The target was a mycothiol-dependent maleylpyruvate isomerase metal-binding domain-containing protein from unclassified Chloroflexota, possibly a single domain of it.

Target sequence: MTALLERVAESWREFRGSVREDDLARVTSAGWRVRDLLAHVVGWEAETARRLAVFRHDGVQLEPLLPVDEFNSDSVSRYARLSATTLLDELDRTHRALVAEVGSLSDEQLRENGAWAAAIVAGNTFEHYAEHRQELPR

Starting nanobody, numbered sequentially along the chain: QVQLVESGGGLVQAGGSLRLSCAASGFTIIGAYMYWYRQAPGKEREWVAAIDDDGDFIEYADSVKGRFTISRDNAKNTVYLQMNSLKPEDTAVYYCYVPKQQNYWGQGTQVTVSA

Structure prediction before any mutation:
């Protein structure tokens, strides 16, 4: 538990610290606006928290709700009208909710089935931020 | 387009060995947890083995522990499952799996263990 949460926290500080409000309209090297990248991260962290809550409560390893491209489009559309300030608030709130869900898992649940829960956390936090590192403005 | 392609399955007598490979394309396995699952006819898919992104965490289902070995070769973008002391109850389709944003599954490779 502690090592996973420390790695999440460290990577979050780097990721979040590389983004400022005035960067959100900038277009990344991949052709996304920074705000669309943030919406993409919000979407997957919210989905991960949902999957972890079901796993904690029912022991079920849910598949992601939608195929990747459809999910990404839905996330961008969902947050498209938020101000930059509100989107950053939502990013922070969603991340805190994910961290809380991780902290609610027992050590046994984190290790279960080859550490599946730890793996989806890793894939949607520090591994995810690393995938987008070169697209970040800072 | 992410793909996982398993190979190395086949028919083998009880007590025999097989080595499965899972070749990844469309992404690098560097930084990814990699899994083997299996599904016997009429049963739910079940976890078999896991290896983390650098190989420091390796775990097996109790039913295969001591007989199966998972490994990774990041340079070849490939994960392996060495299966020794095979039993008829190991008969299944074996799947490679990666839990990223989307769950990626291979098409599977058939392993049949005859008595």
């Amino acid at each position: 538990m502690t090592a996973l949460l420390e790695r999440v926290a460290e990577s979050w500080r780097e990721f979040r610290g590389s983004v400022r409000e005035d960067d959100l309209a900038r277009v990344t090297s991949a052709g996304w606006r920074v705000r669309d990248l943030l919406a993409h991260v919000v979407g997957w962290e919210a989905e991960t928290a949902r999957r972890l809550a079901v796993f904690r409560h029912d022991g079920v390893q849910l598949e992601p709700l939608l195929p990747v491209d459809e999910f990404n489009s839905d996330s961008v559309s969902r947050y498209a009208r938020l101000s930059a300030t509100t989107l950053l608030d939502e990013l922070d709130r969603t991340h805190r909710a994910l961290v809380a869900e991780v902290g609610s898992l027992s050590d046994e649940q984190l290790r279960e089935n080859g550490a599946w829960a730890a793996a989806i956390v890793a894939g949607n936090t520090f591994e995810h931020y690393a995938e987008h590192r070169q697209e970040l403005p800072r | 387009q992410v793909q996982l392609v398993e190979s190395g399955g086949g028919l083998v007598q009880a007590g025999g060995s097989l080595r499965l490979s899972c070749a990844a394309s469309g992404f690098t396995i560097i930084g990814a947890y990699m899994y083997w699952y299996r599904q016997a006819p009429g049963k739910e898919r079940e976890w078999v083995a896991a290896i983390d992104d650098d190989g420091d965490f390796i775990e097996y289902a109790d039913s295969v522990k001591g007989r199966f070995t998972i490994s990774r070769d990041n340079a070849k973008n490939t994960v392996y499952l060495q299966m020794n002391s095979l039993k008829p109850e190991d008969t299944a389709v074996y799947y490679c799996y990666v839990p990223k944003q989307q769950n990626y599954w291979g098409q599977g490779t058939q392993v049949t263990v005859s008595a």

All structures and binding effects here were computed rather than measured, so they may be mistaken.

## Variant 1: position 31

With leucine in place of the binder's Gly31, in CDR1, the design ranked better. Glycine had only grazed the target's Glu127, while leucine reached lightly to Ala130 and Glu131 as well. The added side chain probably covered a little more of this helical surface. The variant became the working design.

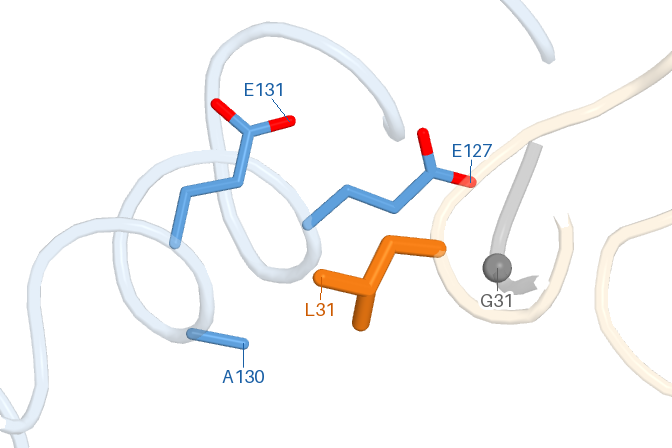
Leucine in place of Gly31 near Glu127, Ala130 and Glu131, with the old side chain gray, the new one orange and target residues blue. These views use one predicted model apiece and draw its polar contacts as dashes; only those that persist from model to model count as bonds in the text.

## Variant 2: positions 32, 100 and 103

Leucine in place of Ala32, arginine in place of Lys100 and aspartate in place of Asn103 were together predicted to improve binding. Leu32 rested against the target's Glu127, which alanine had hardly reached. In CDR3, Arg100 kept lysine's salt bridges to the target's Glu127 and Glu131 and added a hydrogen bond from its backbone to Asn124.

Asn103 had hydrogen-bonded to the target's Arg51 and Glu63, whereas Asp103 formed a salt bridge with Arg51 and let go of Glu63. Any of these changes could have helped, and all three were carried forward.

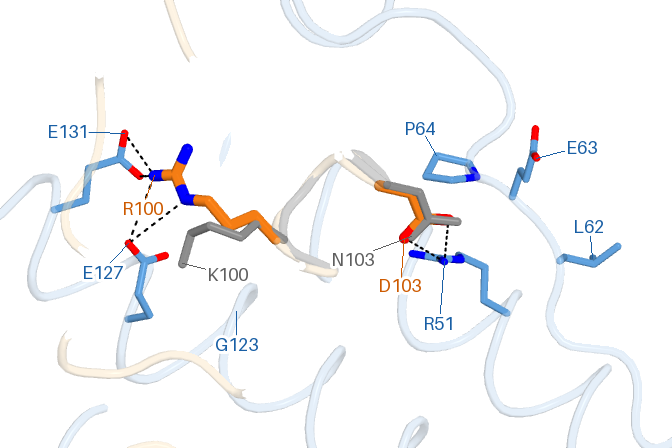
Arginine in place of Lys100 and aspartate in place of Asn103, with target Arg51, Glu63, Glu127 and Glu131.

## Variant 3: positions 30 and 99

The next variant, with lysine in place of Ile30 and valine in place of Pro99, ranked better. Neither residue at position 30 engaged the target consistently. Proline had lain against the target's Ala119 and Ile120, and valine kept only Ile120.

Nearby, the binder's Gln101 gained a hydrogen bond to the target's His128, while Arg100 lost its bridge to Glu127. Removing proline's rigid ring may have let CDR3 settle differently, though its effect was not isolated. Both mutations stayed.

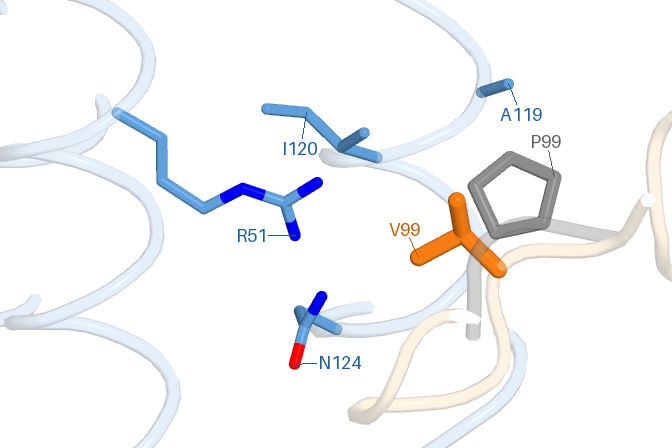
Valine in place of Pro99, with target Ala119, Ile120 and Asn124.

## Variant 4: positions 99 and 102

Proline in place of Val99, combined with glutamate in place of Gln102, was predicted to impair binding. Proline regained the target's Ala119. Gln102 had leaned on the target's Trp44 and Pro64 and hydrogen-bonded to the Leu66 backbone, but glutamate moved to Val68 and its backbone.

The binder's Gln101 also lost its bonds to the target's His128 and Glu131. A stiffer loop or a charge beside nonpolar residues could have been responsible. The working design was unchanged.

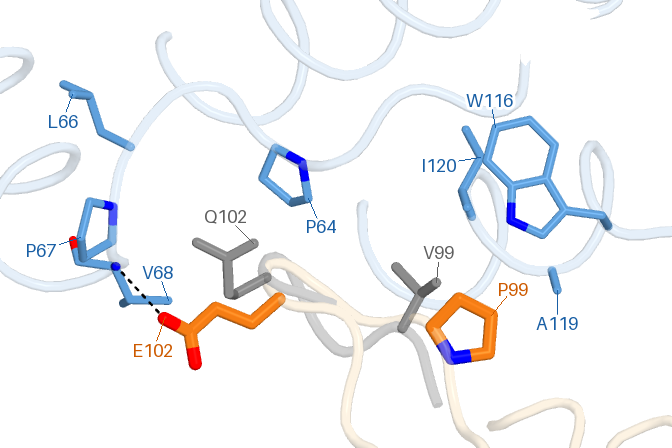
Glutamate in place of Gln102 and proline in place of Val99, with target Pro64, Leu66, Val68, Ala119 and Ile120.

## Variant 5: positions 55 and 102

Serine in place of Gly55 and glycine in place of Gln102 gave a design that ranked better. Position 55, in CDR2, had no lasting hold on the target before or after. Gly102 gave up glutamine's contacts and only skimmed the target's Trp44 and Val68.

Its neighbors gained, however: Val99 reached the target's Ala119, and the Arg100 backbone bonded to Asn124. Glycine's flexibility may have helped seat the loop. This became the working design.

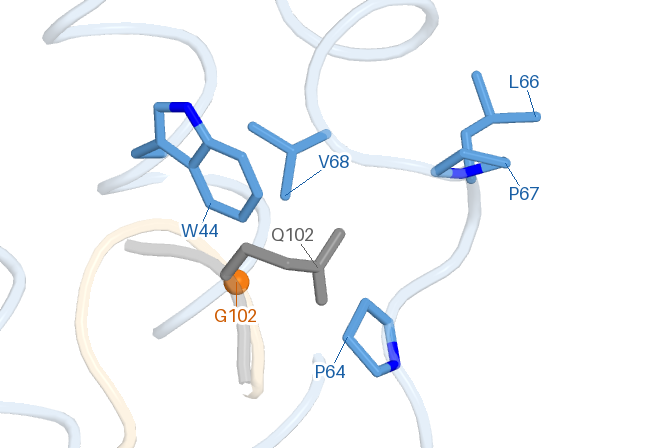
Glycine in place of Gln102, with target Trp44, Pro64, Leu66 and Val68.

## Variant 6: positions 33 and 103

With asparagine in place of Tyr33 and leucine in place of Asp103, the design ranked far worse. No reliable binding arrangement emerged, so the new contacts were unknown. Tyr33 had covered the target's Ala118, Ala119 and Ala122, and Asp103 had paired with Arg51. Asparagine offered little nonpolar surface and leucine no charge, so either could have hurt. Neither was kept.

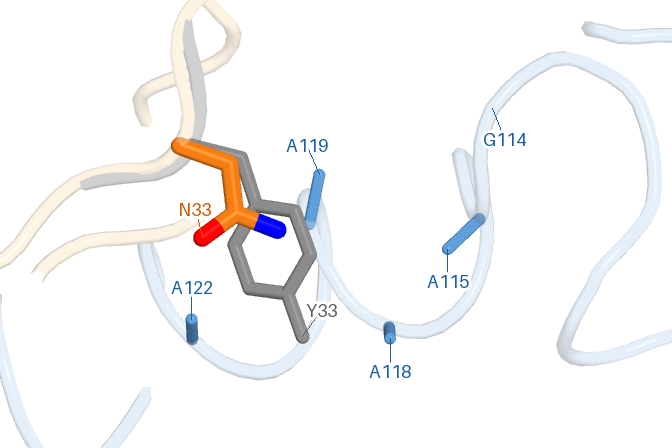
Asparagine in place of Tyr33, overlaid on the working design's pose, with target Ala118, Ala119 and Ala122.

## Variant 7: position 33

On its own, proline in place of Tyr33 was predicted to impair binding severely. Of the target alanines under the tyrosine, proline retained only Ala119, and the binder's Phe57 came away from the target's Gly114 and Ala115. Such small residues leave a shallow surface that probably suits a broad aromatic ring, and proline may also have strained CDR1. Tyrosine stayed.

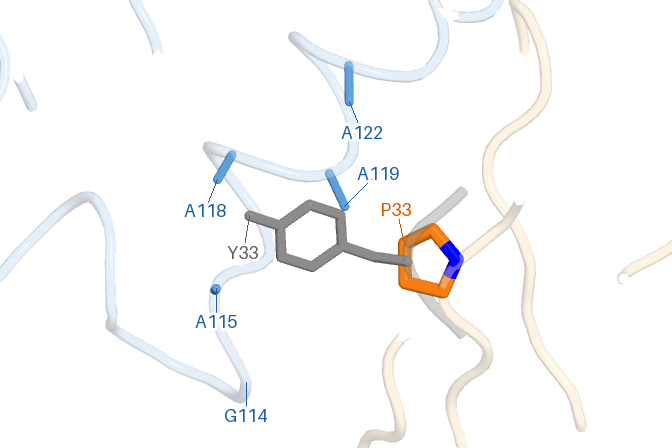
Proline in place of Tyr33, with target Gly114, Ala115, Ala118, Ala119 and Ala122.

## Variant 8: positions 31 and 53

A variant carrying methionine in place of Leu31 and asparagine in place of Asp53 ranked far worse. Methionine only brushed the target's Glu127, where leucine had sat snugly. Neutral Asn53 lost aspartate's salt bridge to the target's Arg7, and the binder's Tyr33 slipped off Ala118 and Ala122. The lost charge pair was a plausible cause, though not separable here. Both mutations were dropped.

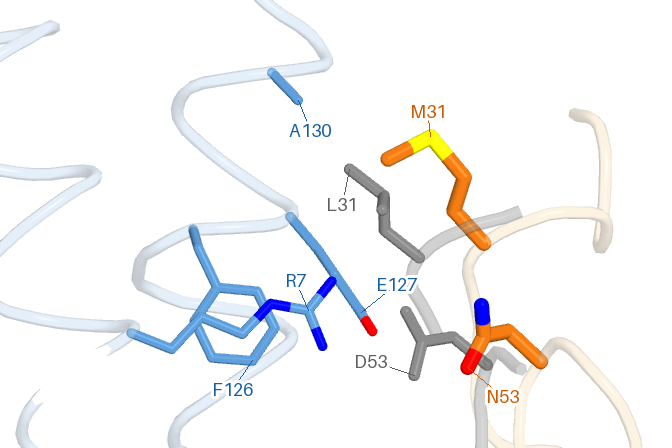
Methionine in place of Leu31 and asparagine in place of Asp53, with target Arg7, Glu127 and Ala130.

## Variant 9: positions 32, 33 and 97

Predicted binding was greatly impaired by glutamine in place of Leu32, asparagine in place of Tyr33 and phenylalanine in place of Tyr97. The nanobody shifted on the target. Gln32 kept only a faint contact with the target's Glu127, while Asn33 left the alanine patch to hydrogen-bond with that glutamate.

Phe97, lacking tyrosine's hydroxyl, lost both the hydrogen bond and the packing with the target's Trp116. The new polar contacts apparently could not compensate, and the variant was discarded.

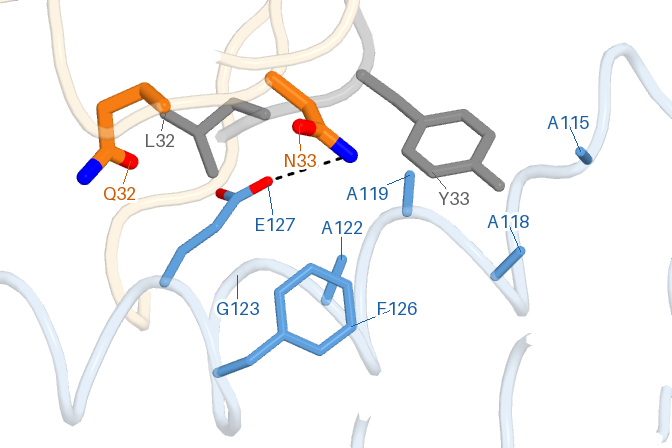
Asparagine in place of Tyr33 and glutamine in place of Leu32, with target Ala118, Ala119, Ala122 and Glu127.

## Variant 10: positions 33, 53 and 103

Arginine in place of Tyr33, glycine in place of Asp53 and tyrosine in place of Asp103 left the design ranking far worse. The complex could not be modelled with confidence. The mutations removed the acidic partners of the target's Arg7 and Arg51 and put a charge where an aromatic ring had covered alanines. Blame could not be divided, and none was retained.

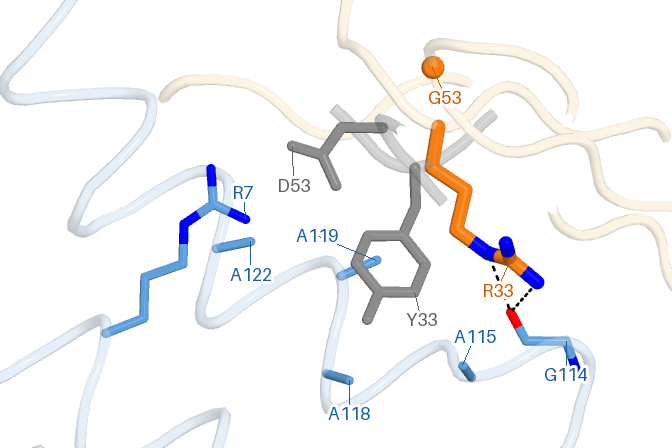
Arginine in place of Tyr33 and glycine in place of Asp53, with target Arg7, Ala118, Ala119 and Ala122.

## Variant 11: positions 53 and 100

Histidine in place of Asp53, paired with leucine in place of Arg100, was predicted to impair binding sharply. Histidine stayed at the edge of the target's Arg7 without a salt bridge. Leucine lost arginine's links to the target's Glu131 and Asn124, merely grazing Gly123 and Glu131. Losing charge pairing at both sites probably contributed. The working design stood.

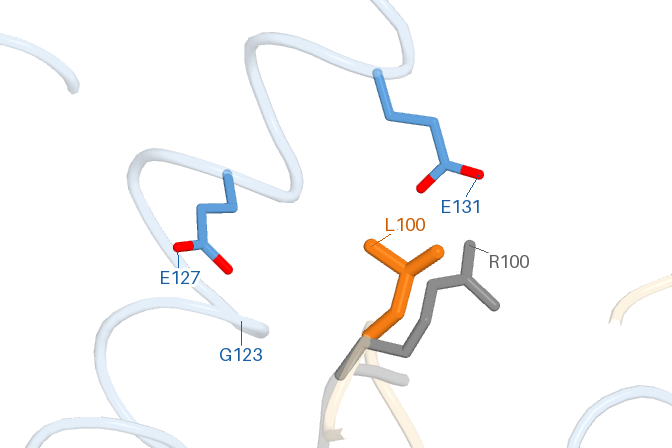
Leucine in place of Arg100, with target Gly123, Glu127 and Glu131.

## Variant 12: positions 100 and 102

The design ranked far worse with lysine in place of Arg100 and glutamate in place of Gly102. Lysine kept arginine's contacts and added a salt bridge to the target's Glu127. Glutamate nestled against the target's Pro67 and Val68 and bonded to the Val68 backbone.

These contacts did not explain the result, although the binder's Gln101 lost its bond to the target's Glu127 and Asp103 left Pro64. As in variant 4, glutamate at 102 accompanied a decline without being tested alone. Neither mutation was adopted.

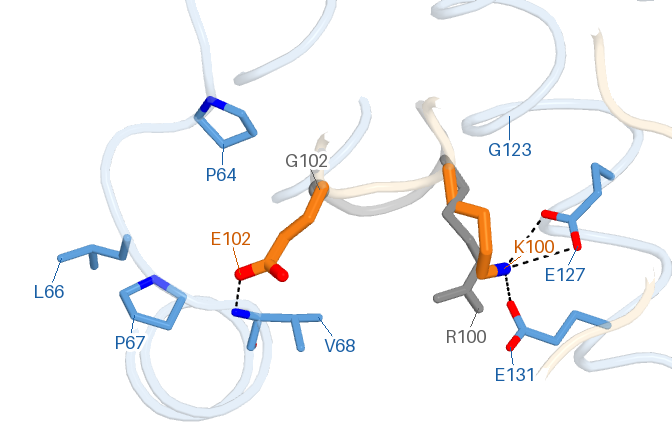
Lysine in place of Arg100 and glutamate in place of Gly102, with target Pro67, Val68, Glu127 and Glu131.

## Variant 13: position 53

Asparagine in place of Asp53, this time alone, was predicted to impair binding greatly. The salt bridge to the target's Arg7 vanished, with no other contact change noted. Because the two side chains are nearly the same size, this pointed to the negative charge as what mattered. It could also have accounted for much of the decline in variant 8. Aspartate remained.

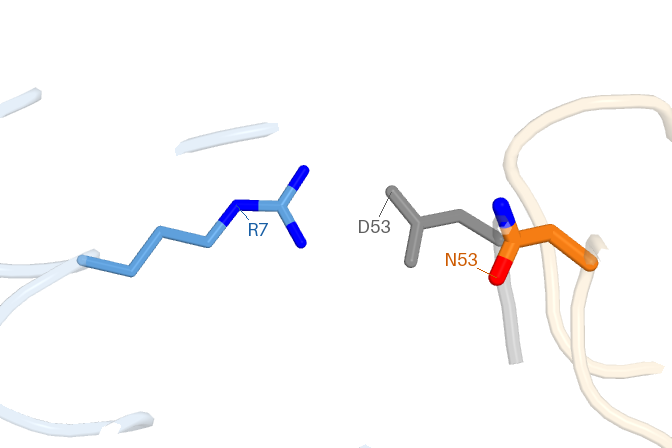
Asparagine in place of Asp53, with target Arg7.

## Variant 14: positions 35 and 100

With isoleucine in place of Tyr35 and threonine in place of Arg100, the design ranked about the same. Tyr35 had hydrogen-bonded to the target backbone at Gly114, Ala115 and Trp116, whereas isoleucine only skirted that region. Thr100 exchanged the bridge to the target's Glu131 for a hydrogen bond to Glu127.

The binder's Gln101 picked up bonds to the target's Asn124 and Glu131, which may have offset the losses. The working design was kept.

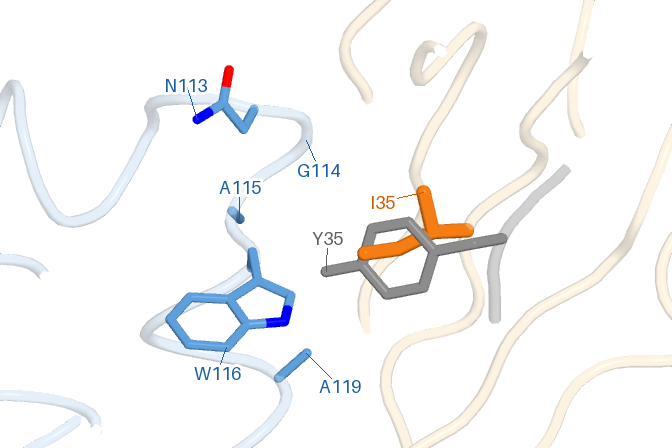
Isoleucine in place of Tyr35, with target Asn113, Gly114, Ala115, Trp116 and Ala119.

## Variant 15: positions 32, 102 and 103

Together, serine in place of Leu32, tyrosine in place of Gly102 and tryptophan in place of Asp103 ranked far worse. Serine scarcely reached the target's Glu127. Tyr102 lay against the target's Pro64 and Val68, and Trp103 spread over Leu62, Glu63 and Pro64 at the cost of the Arg51 salt bridge.

The binder's Tyr35 and Tyr97 also lost their hydrogen bonds to the target's Trp116, suggesting that the added bulk may have disturbed the fit. The variant was set aside.

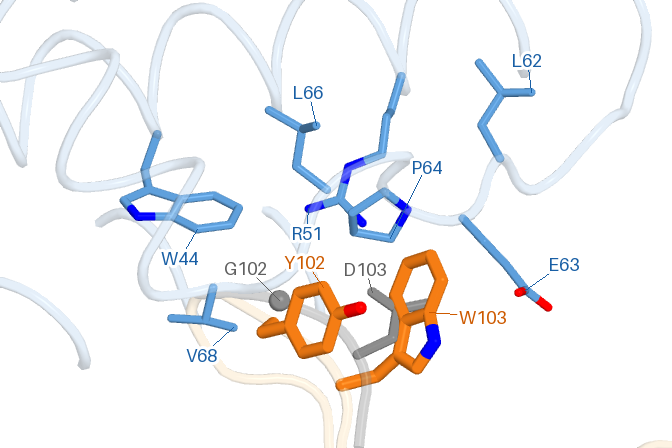
Tryptophan in place of Asp103 and tyrosine in place of Gly102, with target Arg51, Leu62, Glu63, Pro64 and Val68.

## Variant 16: position 32

Tryptophan in place of Leu32 was predicted to impair binding heavily. The ring covered more than leucine had, adding the target's Gly123 and Glu131 to Glu127. However, the binder's Leu31 lost its hold on Glu127, Tyr33 left Ala118, and Asp53 came close to the like-charged Glu127. Tryptophan was probably too large to fit without displacing its neighbors, and leucine stayed.

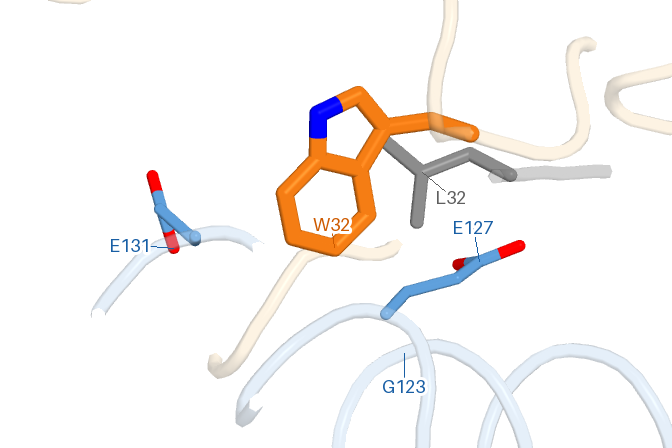
Tryptophan in place of Leu32, with target Gly123, Glu127 and Glu131.

## Variant 17: positions 50, 97 and 100

Serine in place of Ala50, isoleucine in place of Tyr97 and glutamine in place of Arg100 produced a design that ranked far worse. It had no dependable modelled position on the target. The original residues had contacted the target's Gly114, Trp116 and Glu131, respectively. Since threonine at 100 had been tolerated in variant 14, the lost charge alone seemed an incomplete explanation. None of the mutations was kept.

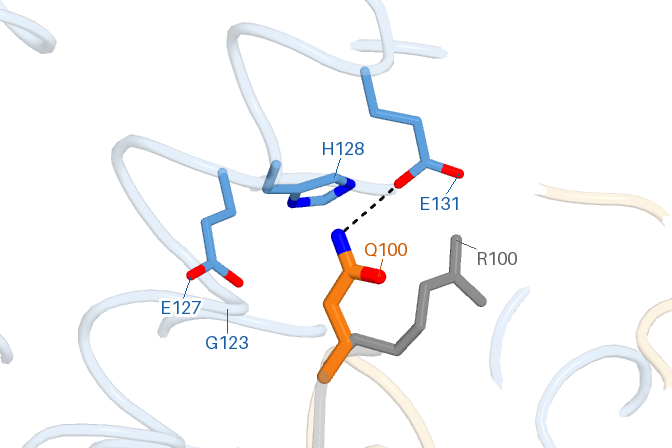
Glutamine in place of Arg100, with target Gly123, Glu127, His128 and Glu131.

## The resulting design

Variant 5 was the best overall, ranking far better than the starting nanobody, with a confidently predicted interface.

Final sequence: QVQLVESGGGLVQAGGSLRLSCAASGFTIKLLYMYWYRQAPGKEREWVAAIDDDSDFIEYADSVKGRFTISRDNAKNTVYLQMNSLKPEDTAVYYCYVVRQGDYWGQGTQVTVSA

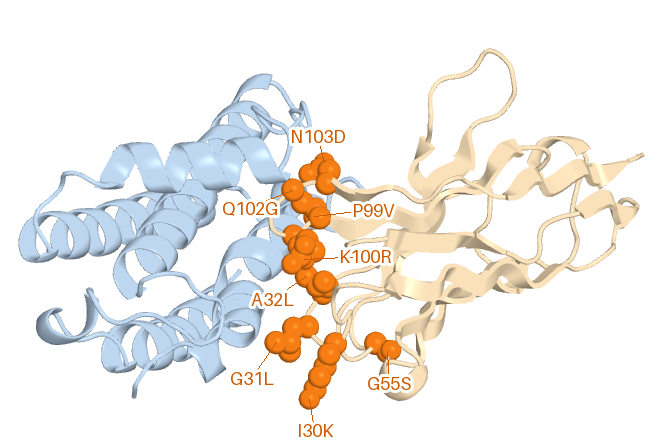
The whole final complex, with the target pale blue, the binder pale orange and side chains that differ from the start as orange spheres.

The predictions most clearly favored a negative charge at binder position 53, facing the target's Arg7, and a broad ring at 33 over Ala118, Ala119 and Ala122. They also favored leucines at 31 and 32 against the target's Glu127.

With evidence only from combined mutations, they favored a binder with Asp103 opposite Arg51, Tyr97 bonded to Trp116, valine at 99 against Ala119 and Ile120, and glycine at 102. The binder's Trp47, Ala50 and Phe57 around Gly114, and Gln101 against Trp44 and His128, completed the interface but were never tested singly. Tyr35 and Arg100 could be replaced together with little change.

The predictions argued against neutralizing Asp53, putting proline at 33 or enlarging Leu32 to tryptophan, and less certainly against glutamate or bulk at 102. Extra contacts at one position were a poor guide when neighboring residues lost theirs.